# Designing a minibinder against RHTO0S24e00364g1_1

The target is RHTO0S24e00364g1_1, from Microbotryomycetes.

Target sequence: MSAPEFQQARISDDLTLVYVDSWHGRAKGDLPERYTTVVGLHGVGFNSAVWTPLLPALPSSIRFLAYNQRSYARSSPAFDATQPGGTDATATYLCDLMEFLRFAVDELGVQGVDEETHEGGIVLLGWSKGTVLCFSLLSLIHLTSSPSPTSFLAHLPSSGLPHASLLRTHLRSLILFEPPGSALGRPPTDDYTSAMKAVSPPHSSTPTEFAEAFAGWIGMYAPSASADEVAEELLPPSGLDALGPELRKVAWEPACVAHGFSWRLAEGAEEVQRLAESALKPTGGVALPVGLIYGTRTNGYCLDAARTVEGWWGISDDAQDGGEEQAKRKTAVRKVPGTNHFAFIHEPEAFAKAVIELVDELSL

Starting binder: MTREELKKLVKEEIDKVLDVFSEGKGGPDEGDVEKRAASLEDMKKEIESMDEEELKETLFLYKFYYLWFKLFYKL

Modelled complex:
């Protein structure tokens, strides 16, 4: 309903990251001594306020932080399309992420992983294009044992990823919510091809027209991906309609959609695919647990990506432990029935349950 | 960079997309190619009145369209 209160992380004279904190305005006596921090990484066209419907559904033992990526509302400086480095966004976004994590640790007191209990720490929750940050980070962690450099390495500072020691002390796991097929370097599916044809010129010649057409498509419900699907007439409003008028004014930034679509596509599908495979299909051991969430009514493009990841992890619809207790896992999947790309907005309690279960289940 | 220099960059990117449309002529998409091309010629007129922020957003869009249509016409 109401818009969140944005806060500012002034990292340096040259970098300000605007963010939301689920603990903002809470009395110190009401805060738990032990907690896990989830850091939300928003998708194309949205900012950190998009997570607002999720926050009340999370338990007090989870602190939620999310920042506005560069070019999004009041985070500065913006990317500049006229500069030769405008397509090197991956390295820049990664450095920004690490600066935000350092700020969260030093200034907000975010807890590291407890060496004895393995509780606490930071869980990154990537949504859509935000999952690329998760892949990129995990690939860098794995590269300490792999010889092959990725193209975005050339754009990192010569001293490497800033504040990298935080990955060992504070980063607990990653959760991927509906990576698009392009984030895995997948070829377009038929539904994506049809959608992009329908939203291209002459239908959308301006950034605003493109953004609104895209939002309409990505918010649609598709036929169910599984047998335990919700009846059509019970499906809640989706897409921009799910936000309501007040949150939509704050969280939806159509002016940023074109930049988001240009990111990584120009850098080559093969390189993107190698990065995703290095992160999610490790053959030499896993440095960090990874979870996947997707809605059962999501589009075919995100479904193709989800099925690809499930295939890499050896997880199928027929593979279940029906037993009373599950062992800790390095990879796990949660499907959210009757939802799509906007699951945490239109079914925030069901989405929060999936997050909580993954946080508890994922361990090295 | 001046506003006029930015408009030139946007027009150049639109022209790159128009160039790619020629790959669709004679194929199953031919009628749509003509409509798309006409739309982009109209867009070149529209950019004359855009402010700096609108021009930068438009430049990002047409960089994306260039790559998308190169892929699309190979399908």
């Amino acid at each position: 309903m109401s818009a969140p209160e944005f806060q500012q992380a002034r990292i340096s004279d040259d970098l300000t990251l605007v963010y939301v904190d689920s603990w903002h305005g809470r009395a110190k006596g009401d805060l738990p001594e032990r907690y896990t921090t989830v850091v939300g990484l928003h998708g194309v066209g949205f900012n950190s306020a998009v997570w607002t419907p999720l926050l009340p559904a999370l338990p007090s033992s989870i602190r939620f932080l999310a920042y506005n990526q560069r070019s999004y509302a009041r985070s500065s400086p913006a990317f500049d399309a006229t500069q030769p480095g405008g397509t090197d966004a991956t390295a820049t976004y990664l450095c920004d992420l690490m600066e935000f994590l350092r700020f969260a640790v030093d200034e907000l007191g975010v807890q590291g992983v407890d060496e004895e209990t393995h509780e606490g720490g930071i869980v990154l929750l990537g949504w859509s294009k935000g999952t690329v940050l998760c892949f990129s980070l995990l690939s860098l962690i794995h590269l300490t044992s792999s010889p092959s450099p990725t193209s975005f390495l050339a754009h990192l500072p010569s001293s490497g990823l800033p504040h990298a020691s935080l990955l060992r002390t504070h980063l607990r796991s990653l959760i991927l919510f509906e990576p698009p097929g392009s984030a895995l370097g997948r070829p377009p599916t038929d539904d994506y091809t049809s959608a992009m044809k329908a939203v291209s010129p002459p239908h959308s010649s301006t950034p605003t027209e493109f953004a609104e057409a895209f939002a309409g498509w990505i918010g649609m419900y598709a036929p169910s991906a599984s047998a335990d699907e919700v009846a059509e007439e019970l499906l809640p409003p989706s897409g921009l309609d799910a936000l309501g008028p007040e949150l939509r004014k704050v969280a939806w930034e159509p002016a940023c959609v074109a930049h988001g679509f240009s990111w990584r596509l120009a850098e080559g599908a093969e390189e993107v695919q190698r990065l995703a495979e290095s992160a999610l299909k490790p053959t030499g051991g896993v440095a960090l647990p990874v979870g996947l969430i997707y809605g059962t009514r999501t589009n075919g493009y995100c479904l193709d990506a989800a099925r690809t990841v499930e295939g890499w992890w050896g997880i199928s619809d027929d593979a279940q432990d029906g037993g009373e207790e599950q062992a800790k896992r390095k990879t796990a999947v949660r499907k959210v029935p009757g939802t799509n790309h906007f699951a945490f907005i239109h079914e925030p309690e069901a989405f929060a349950k999936a997050v909580i279960e993954l946080v508890d289940e994922l361990s090295l | 960079m001046t506003r006029e220099e930015l408009k030139k960059l946007v027009k150049e990117e639109i022209d790159k997309v128009l160039d790619v449309f020629s790959e669709g002529k004679g194929g199953p998409d031919e009628g749509d190619v003509e409509k798309r091309a006409a739309s982009l010629e109209d867009m070149k007129k529209e950019i004359e009145s855009m402010d700096e922020e609108e021009l930068k957003e438009t430049l990002f869009l047409y960089k994306f369209y260039y790559l998308w249509f190169k892929l699309f016409y190979k399908l």

All structures and binding effects here are computed rather than measured, so they may be mistaken.

## Step 1: S39A

S39A is predicted to improve binding. Position 39, in the binder's second helix, rests against P202 in a target loop both before and after the mutation. The gain may come from alanine being a better helix former than serine and a more natural neighbor for a nonpolar proline ring. This design becomes the parent, the best so far and the base for the next mutation.

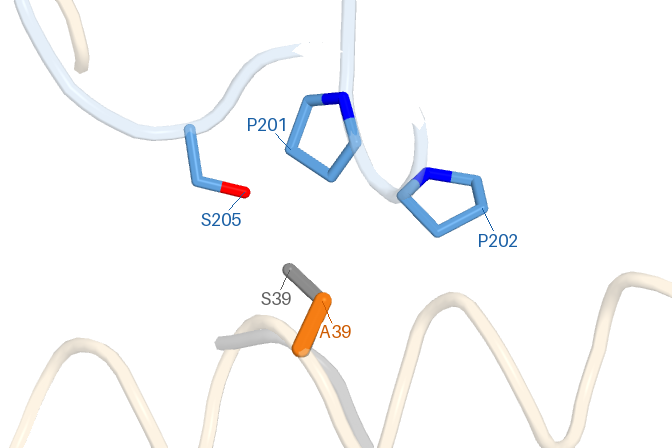
S39A near target P201, P202 and S205, with the old side chain in gray, the new one in orange and target residues in blue. Throughout, dashed lines are the polar contacts of just the one model drawn; the text counts only contacts that most of the models share.

## Step 2: L9H/F64G

Together, L9H and F64G leave predicted binding about the same. In the binder's first helix, L9 only grazes target T82, and histidine makes no lasting contact. F64, in the third helix, lies against a hydrophobic patch formed by target M196, F210, F261 and L265, which glycine can hardly reach.

Losing that ring looks costly, but neighbors may compensate: binder L61 gains target F261 while losing A258, and binder Y65 gains target M196 and F261. The parent stays.

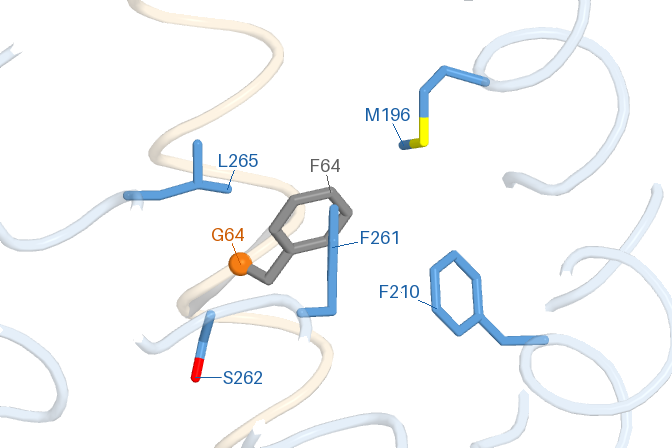
F64G with target M196, F210, F261, S262 and L265.

## Step 3: Y73F

Predicted binding hardly changes with Y73F. In the binder's C-terminal loop, the tyrosine touches target T193, whereas phenylalanine leans on target K197. The hydroxyl seems dispensable, and one peripheral contact appears as good as the other. The mutation is not kept.

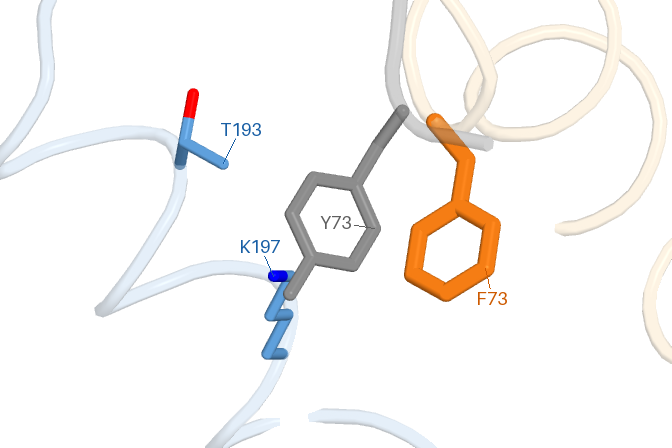
Y73F beside target T193 and K197.

## Step 4: E46D/L61F/K63Y/F64N

The combination E46D/L61F/K63Y/F64N is predicted to impair binding severely. The binder cannot be placed reliably, so only the old contacts offer clues. Binder E46 just brushes target T206, but the other positions are more involved. L61 nestles among target T206, P207, F210 and A258, K63 hydrogen-bonds to the backbone of target A81, and F64 covers the hydrophobic patch.

A larger ring at 61 could crowd its site, and a polar asparagine suits the patch poorly, but no single mutation can be blamed. The set is discarded.

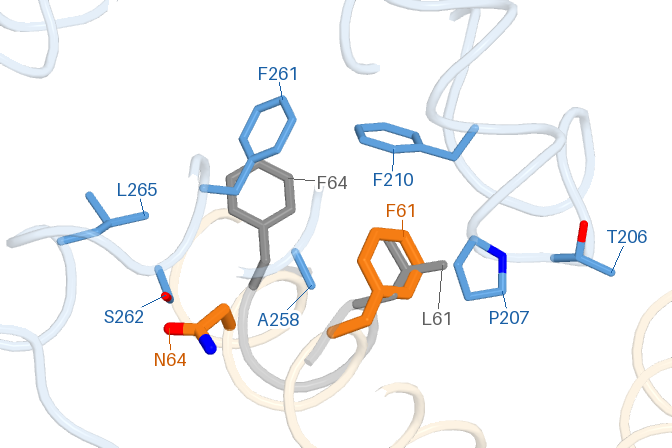
L61F and F64N with target T206, P207, F210, A258, F261, S262 and L265.

## Step 5: E57D

E57D has little effect on predicted binding. Binder E57, in the third helix, lies against target P207 and A255, and the shorter aspartate retains only P207. Elsewhere, binder L67 picks up target A266. The charge is preserved, and the extra reach of glutamate appears to matter little. The parent is unchanged.

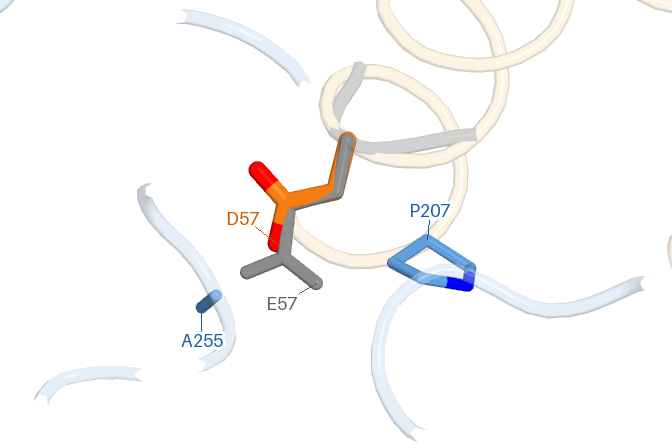
E57D next to target P207 and A255.

## Step 6: W68V

W68V is predicted to impair binding sharply. The tryptophan, in the binder's third helix, spans target P188, Y192 and M196. Valine reaches only M196, and binder L61 also loses target A258. A small, branched side chain probably leaves bare a surface that a broad ring covers well. The parent keeps W68.

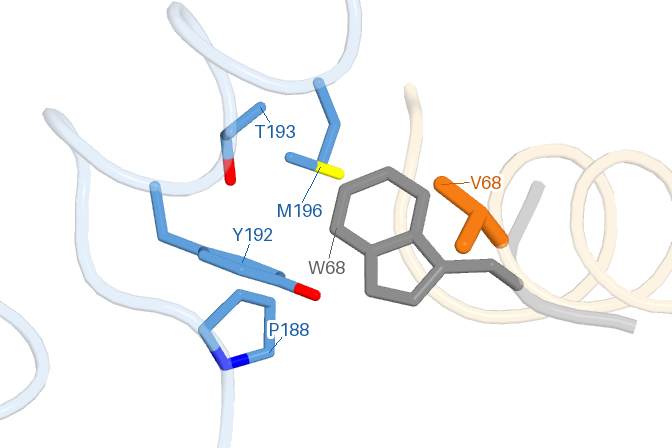
W68V with target P188, Y192, T193 and M196.

## Step 7: F60S/W68Y

Pairing F60S with W68Y is predicted to improve binding. Tyrosine at binder position 68 holds the same partners as tryptophan, target P188, Y192 and M196. Set beside the valine result, this suggests that the site needs a ring's reach, though not necessarily an indole.

Binder F60 sits against target F79, A81, A258 and H259, which serine only skims. Nearby, binder K63 gains a hydrogen bond to the backbone of target Q83, while binder L59 loses target A81. Less bulk at 60 might let the helix settle differently, but the effects of the two mutations cannot be separated. Both pass into the new parent.

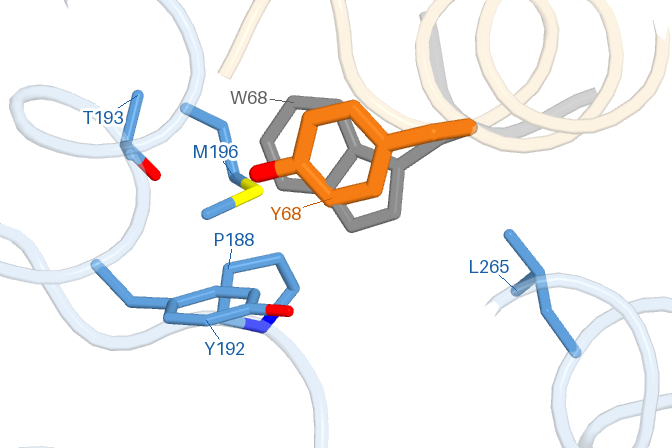
W68Y with target P188, Y192, T193, M196 and L265.

## Step 8: L6V/K35Y/R36I/K56G

A large loss of binding is predicted for L6V/K35Y/R36I/K56G. No trustworthy placement of the binder emerges. In the parent, K35 rests on target P202, and the rest make only glancing contacts: L6 with target T82, R36 with target P201 and P202, and K56 with target A81.

Such light contacts do not explain the loss. Glycine and the β-branched valine and isoleucine are all less favorable in helices than the residues they replace, so the binder's own fold may suffer. None is kept.

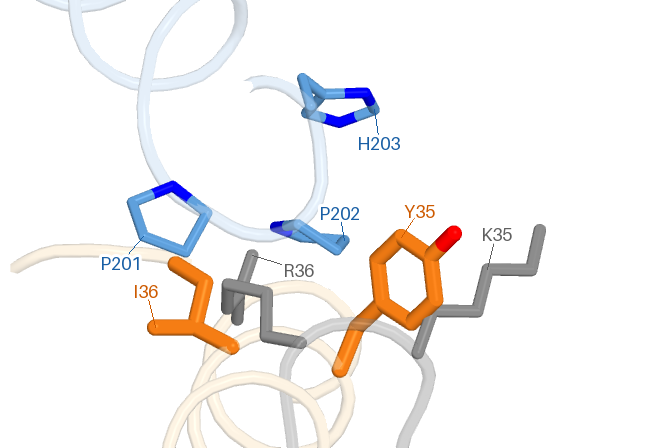
R36I and K35Y near target P201, P202 and H203.

## Step 9: T58L/Y65W

T58L/Y65W is predicted to impair binding. Leucine at binder position 58 makes fuller contact with target P207 than threonine does. At 65, tryptophan still lies against target S200, P201 and F210 and also rests on V199, but the tyrosine's hydrogen bonds to the backbone of target V199 and S204 disappear.

Binder M43 and L61 both lose target T206, and binder Y62 loses its hydrogen bond to the backbone of target S205. Added bulk at either mutated position may push this target loop away. The parent stays.

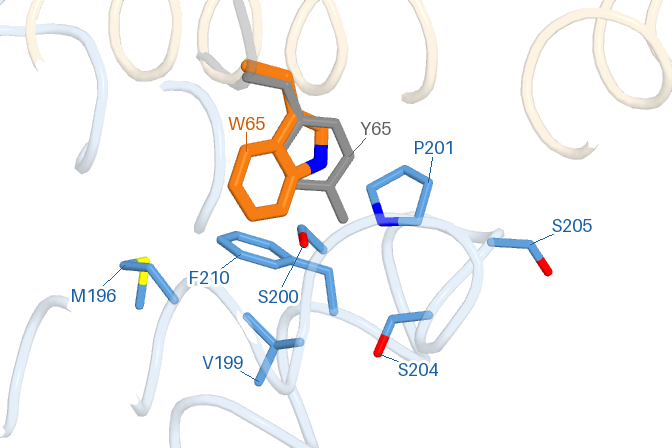
Y65W with target M196, V199, S200, P201, S204, S205 and F210.

## Step 10: L9I/E57D/L59I/Y62H

With L9I/E57D/L59I/Y62H, binding is predicted to be greatly impaired. Binder I9 sits more firmly on target T82, while I59 only brushes target A81 and T82, loosening the leucine's hold on T82. D57 again gives up target A255. Histidine at 62 loses the tyrosine's hydrogen bond to the backbone of target S205 and finds no stable partner. Binder M43 also loses target T206, and binder Y68 loses target P188.

E57D alone made little difference in an earlier parent, so suspicion falls on the others, particularly the shorter ring at 62 and the altered branching at 59. The set is dropped.

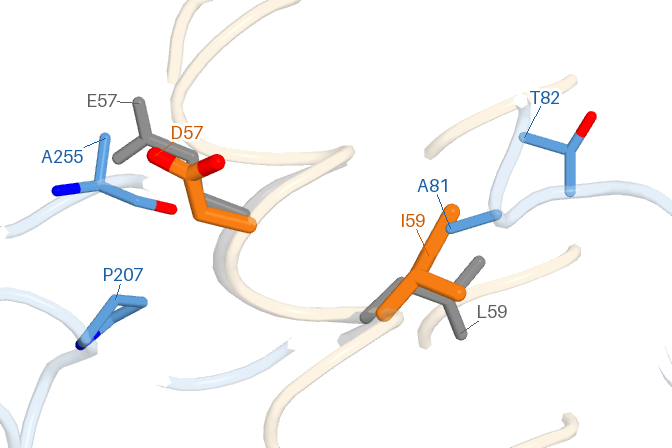
E57D and L59I with target A81, T82, P207 and A255.

## Step 11: Y73F/L75R

Y73F/L75R leaves predicted binding essentially level. Both positions are in the binder's terminal loop. Y73 has no lasting target contact in this parent, and phenylalanine merely grazes target K197. Arginine at 75 gives up the leucine's faint contact with target P188, and binder M43 loses target T206. These tail side chains seem to contribute little, and the parent is retained.

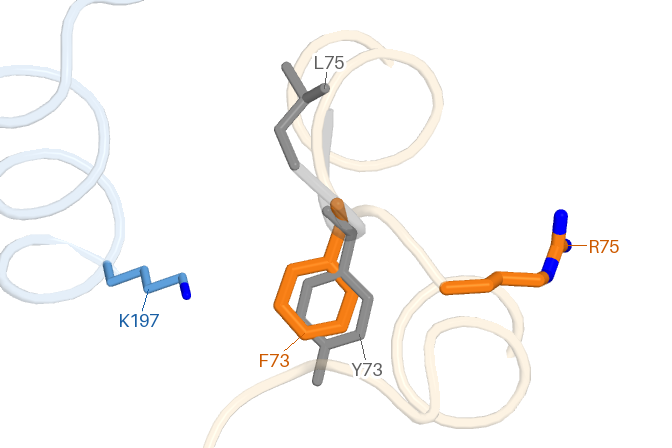
L75R and Y73F near target K197, with the old binder overlaid on the new pose.

## Step 12: A37I/K63H/Y65F/F72Y

A37I/K63H/Y65F/F72Y is predicted to improve binding. Binder position 37, in the second helix, stays clear of the target. At 63, lysine's hydrogen bonds to the backbone of target A81 and Q83 give way to a histidine that both rests against target P84 and hydrogen-bonds to its backbone. Binder Y72 adds target P187 to the phenylalanine's contact with P188. Flat rings often sit well against prolines, which may help at both positions.

Binder F65 keeps target S200, P201 and F210 without the tyrosine's hydrogen bonds. Their loss is evidently tolerable here, which points toward bulk as the problem in step 9.

Elsewhere, binder K56 gains target A81, binder Y62 gains target P201, and the backbone of binder L75 hydrogen-bonds to target K197, while binder K35 leaves target P202. The mutations share the credit, and all enter the new parent.

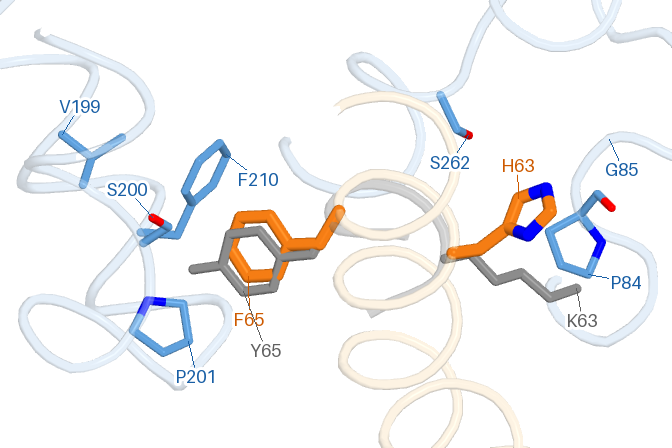
Y65F and K63H with target P84, G85, V199, S200, P201, F210 and S262.

## Step 13: L61I/F64I

The pair L61I/F64I is predicted to impair binding heavily. The complex can no longer be modelled with confidence. In the parent, L61 fits among target T206, P207, F210 and A258, and F64 covers target M196, F210, F261, S262 and L265.

Isoleucine is hydrophobic too, so shape is the likelier issue: it branches close to the backbone and may fit neither site. An earlier parent tolerated glycine at 64, which casts some suspicion on position 61 without proving it. The parent stays.

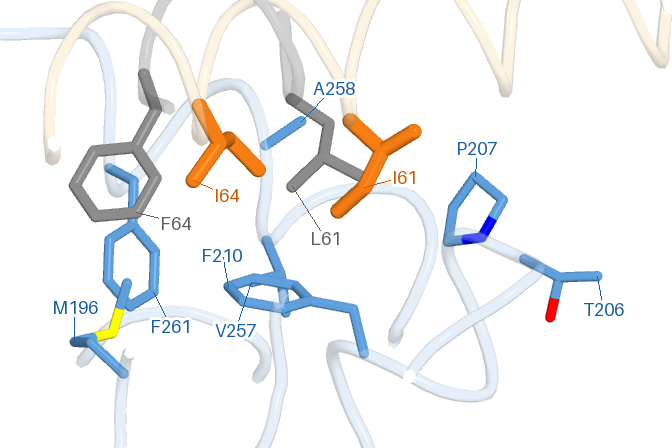
F64I and L61I with target M196, T206, P207, F210, V257, A258 and F261.

## Step 14: L59K

On its own, L59K is predicted to impair binding drastically. The binder's position on the target becomes uncertain. Binder L59 makes only light contact with target A81 and T82, too little to explain the result. The leucine may help hold the binder's helices together, or lysine may put a charge where water cannot easily reach it. L59 is retained.

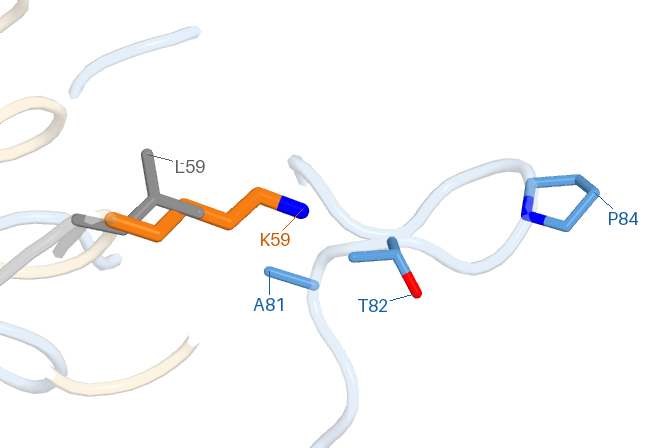
L59K near target A81, T82 and P84.

## Step 15: L61Y/L67M/F69V/Y73D

L61Y/L67M/F69V/Y73D is predicted to impair binding by a wide margin. Binder Y61 keeps target T206, P207 and F210, trades A258 for P201, and hydrogen-bonds to the backbone of target S204. Meanwhile, binder Y62 loses its bond to target S205, and binder M43 loses target T206.

Binder M67 holds target L265 but not A266. V69 loses the phenylalanine's contacts with target M196 and S200, and D73 no longer brushes target K197. The tail shifts, with binder K74 meeting target T193 and binder L75 moving from target P188 to M196 and S200. Crowding at 61 and lost coverage at 69 are both plausible causes. The set is not kept.

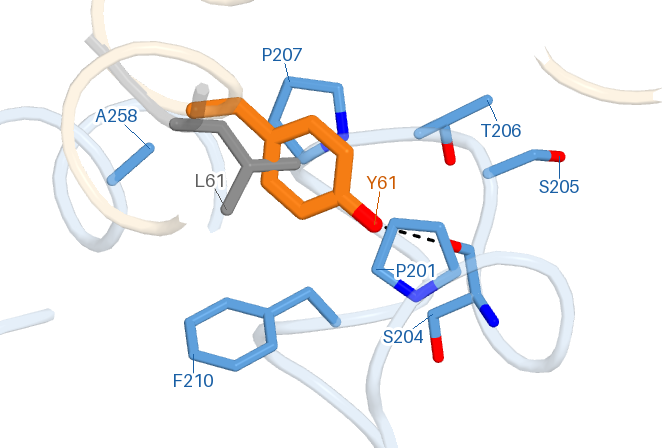
L61Y with target P201, S204, S205, T206, P207, F210 and A258.

## The resulting design

The best design comes from step 12 and carries A37I/S39A/F60S/K63H/Y65F/W68Y/F72Y. It is predicted to bind far better than the starting binder, with a confidently modelled interface.

Final binder: MTREELKKLVKEEIDKVLDVFSEGKGGPDEGDVEKRIAALEDMKKEIESMDEEELKETLSLYHFFYLYFKLYYKL

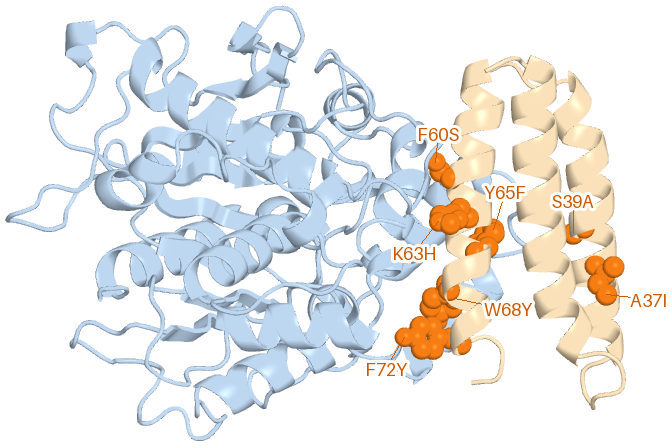
The whole final complex, with the target in pale blue, the binder in pale orange and side chains that differ from the start as orange spheres.

## What this target wants

The predictions favor a largely hydrophobic, aromatic face on the binder's third helix. Position 68 has the clearest need: a ring that spans target P188, Y192 and M196. Leucine is favored at 61, against target P207 and F210, where every replacement fared much worse, though always alongside other mutations. F64, F65, L67 and F69 cover the surface around target M196, S200, F210 and L265, although glycine was tolerated at 64 in one pairing.

Around this core, the favored design uses binder Y62 and H63 to hydrogen-bond to the backbone of target S205 and P84. Binder Y72 lies against target P187 and P188, and binder A39 against target P202. A small serine suffices at 60, and the side chains at 57, 73 and 75 appear to have some freedom.

The predictions argue most directly against valine at 68 and lysine at 59. With less certainty, they discourage larger or β-branched residues at 61, added bulk at 58 and 65 together, and changes that cost Y62 its hold on the target's loop.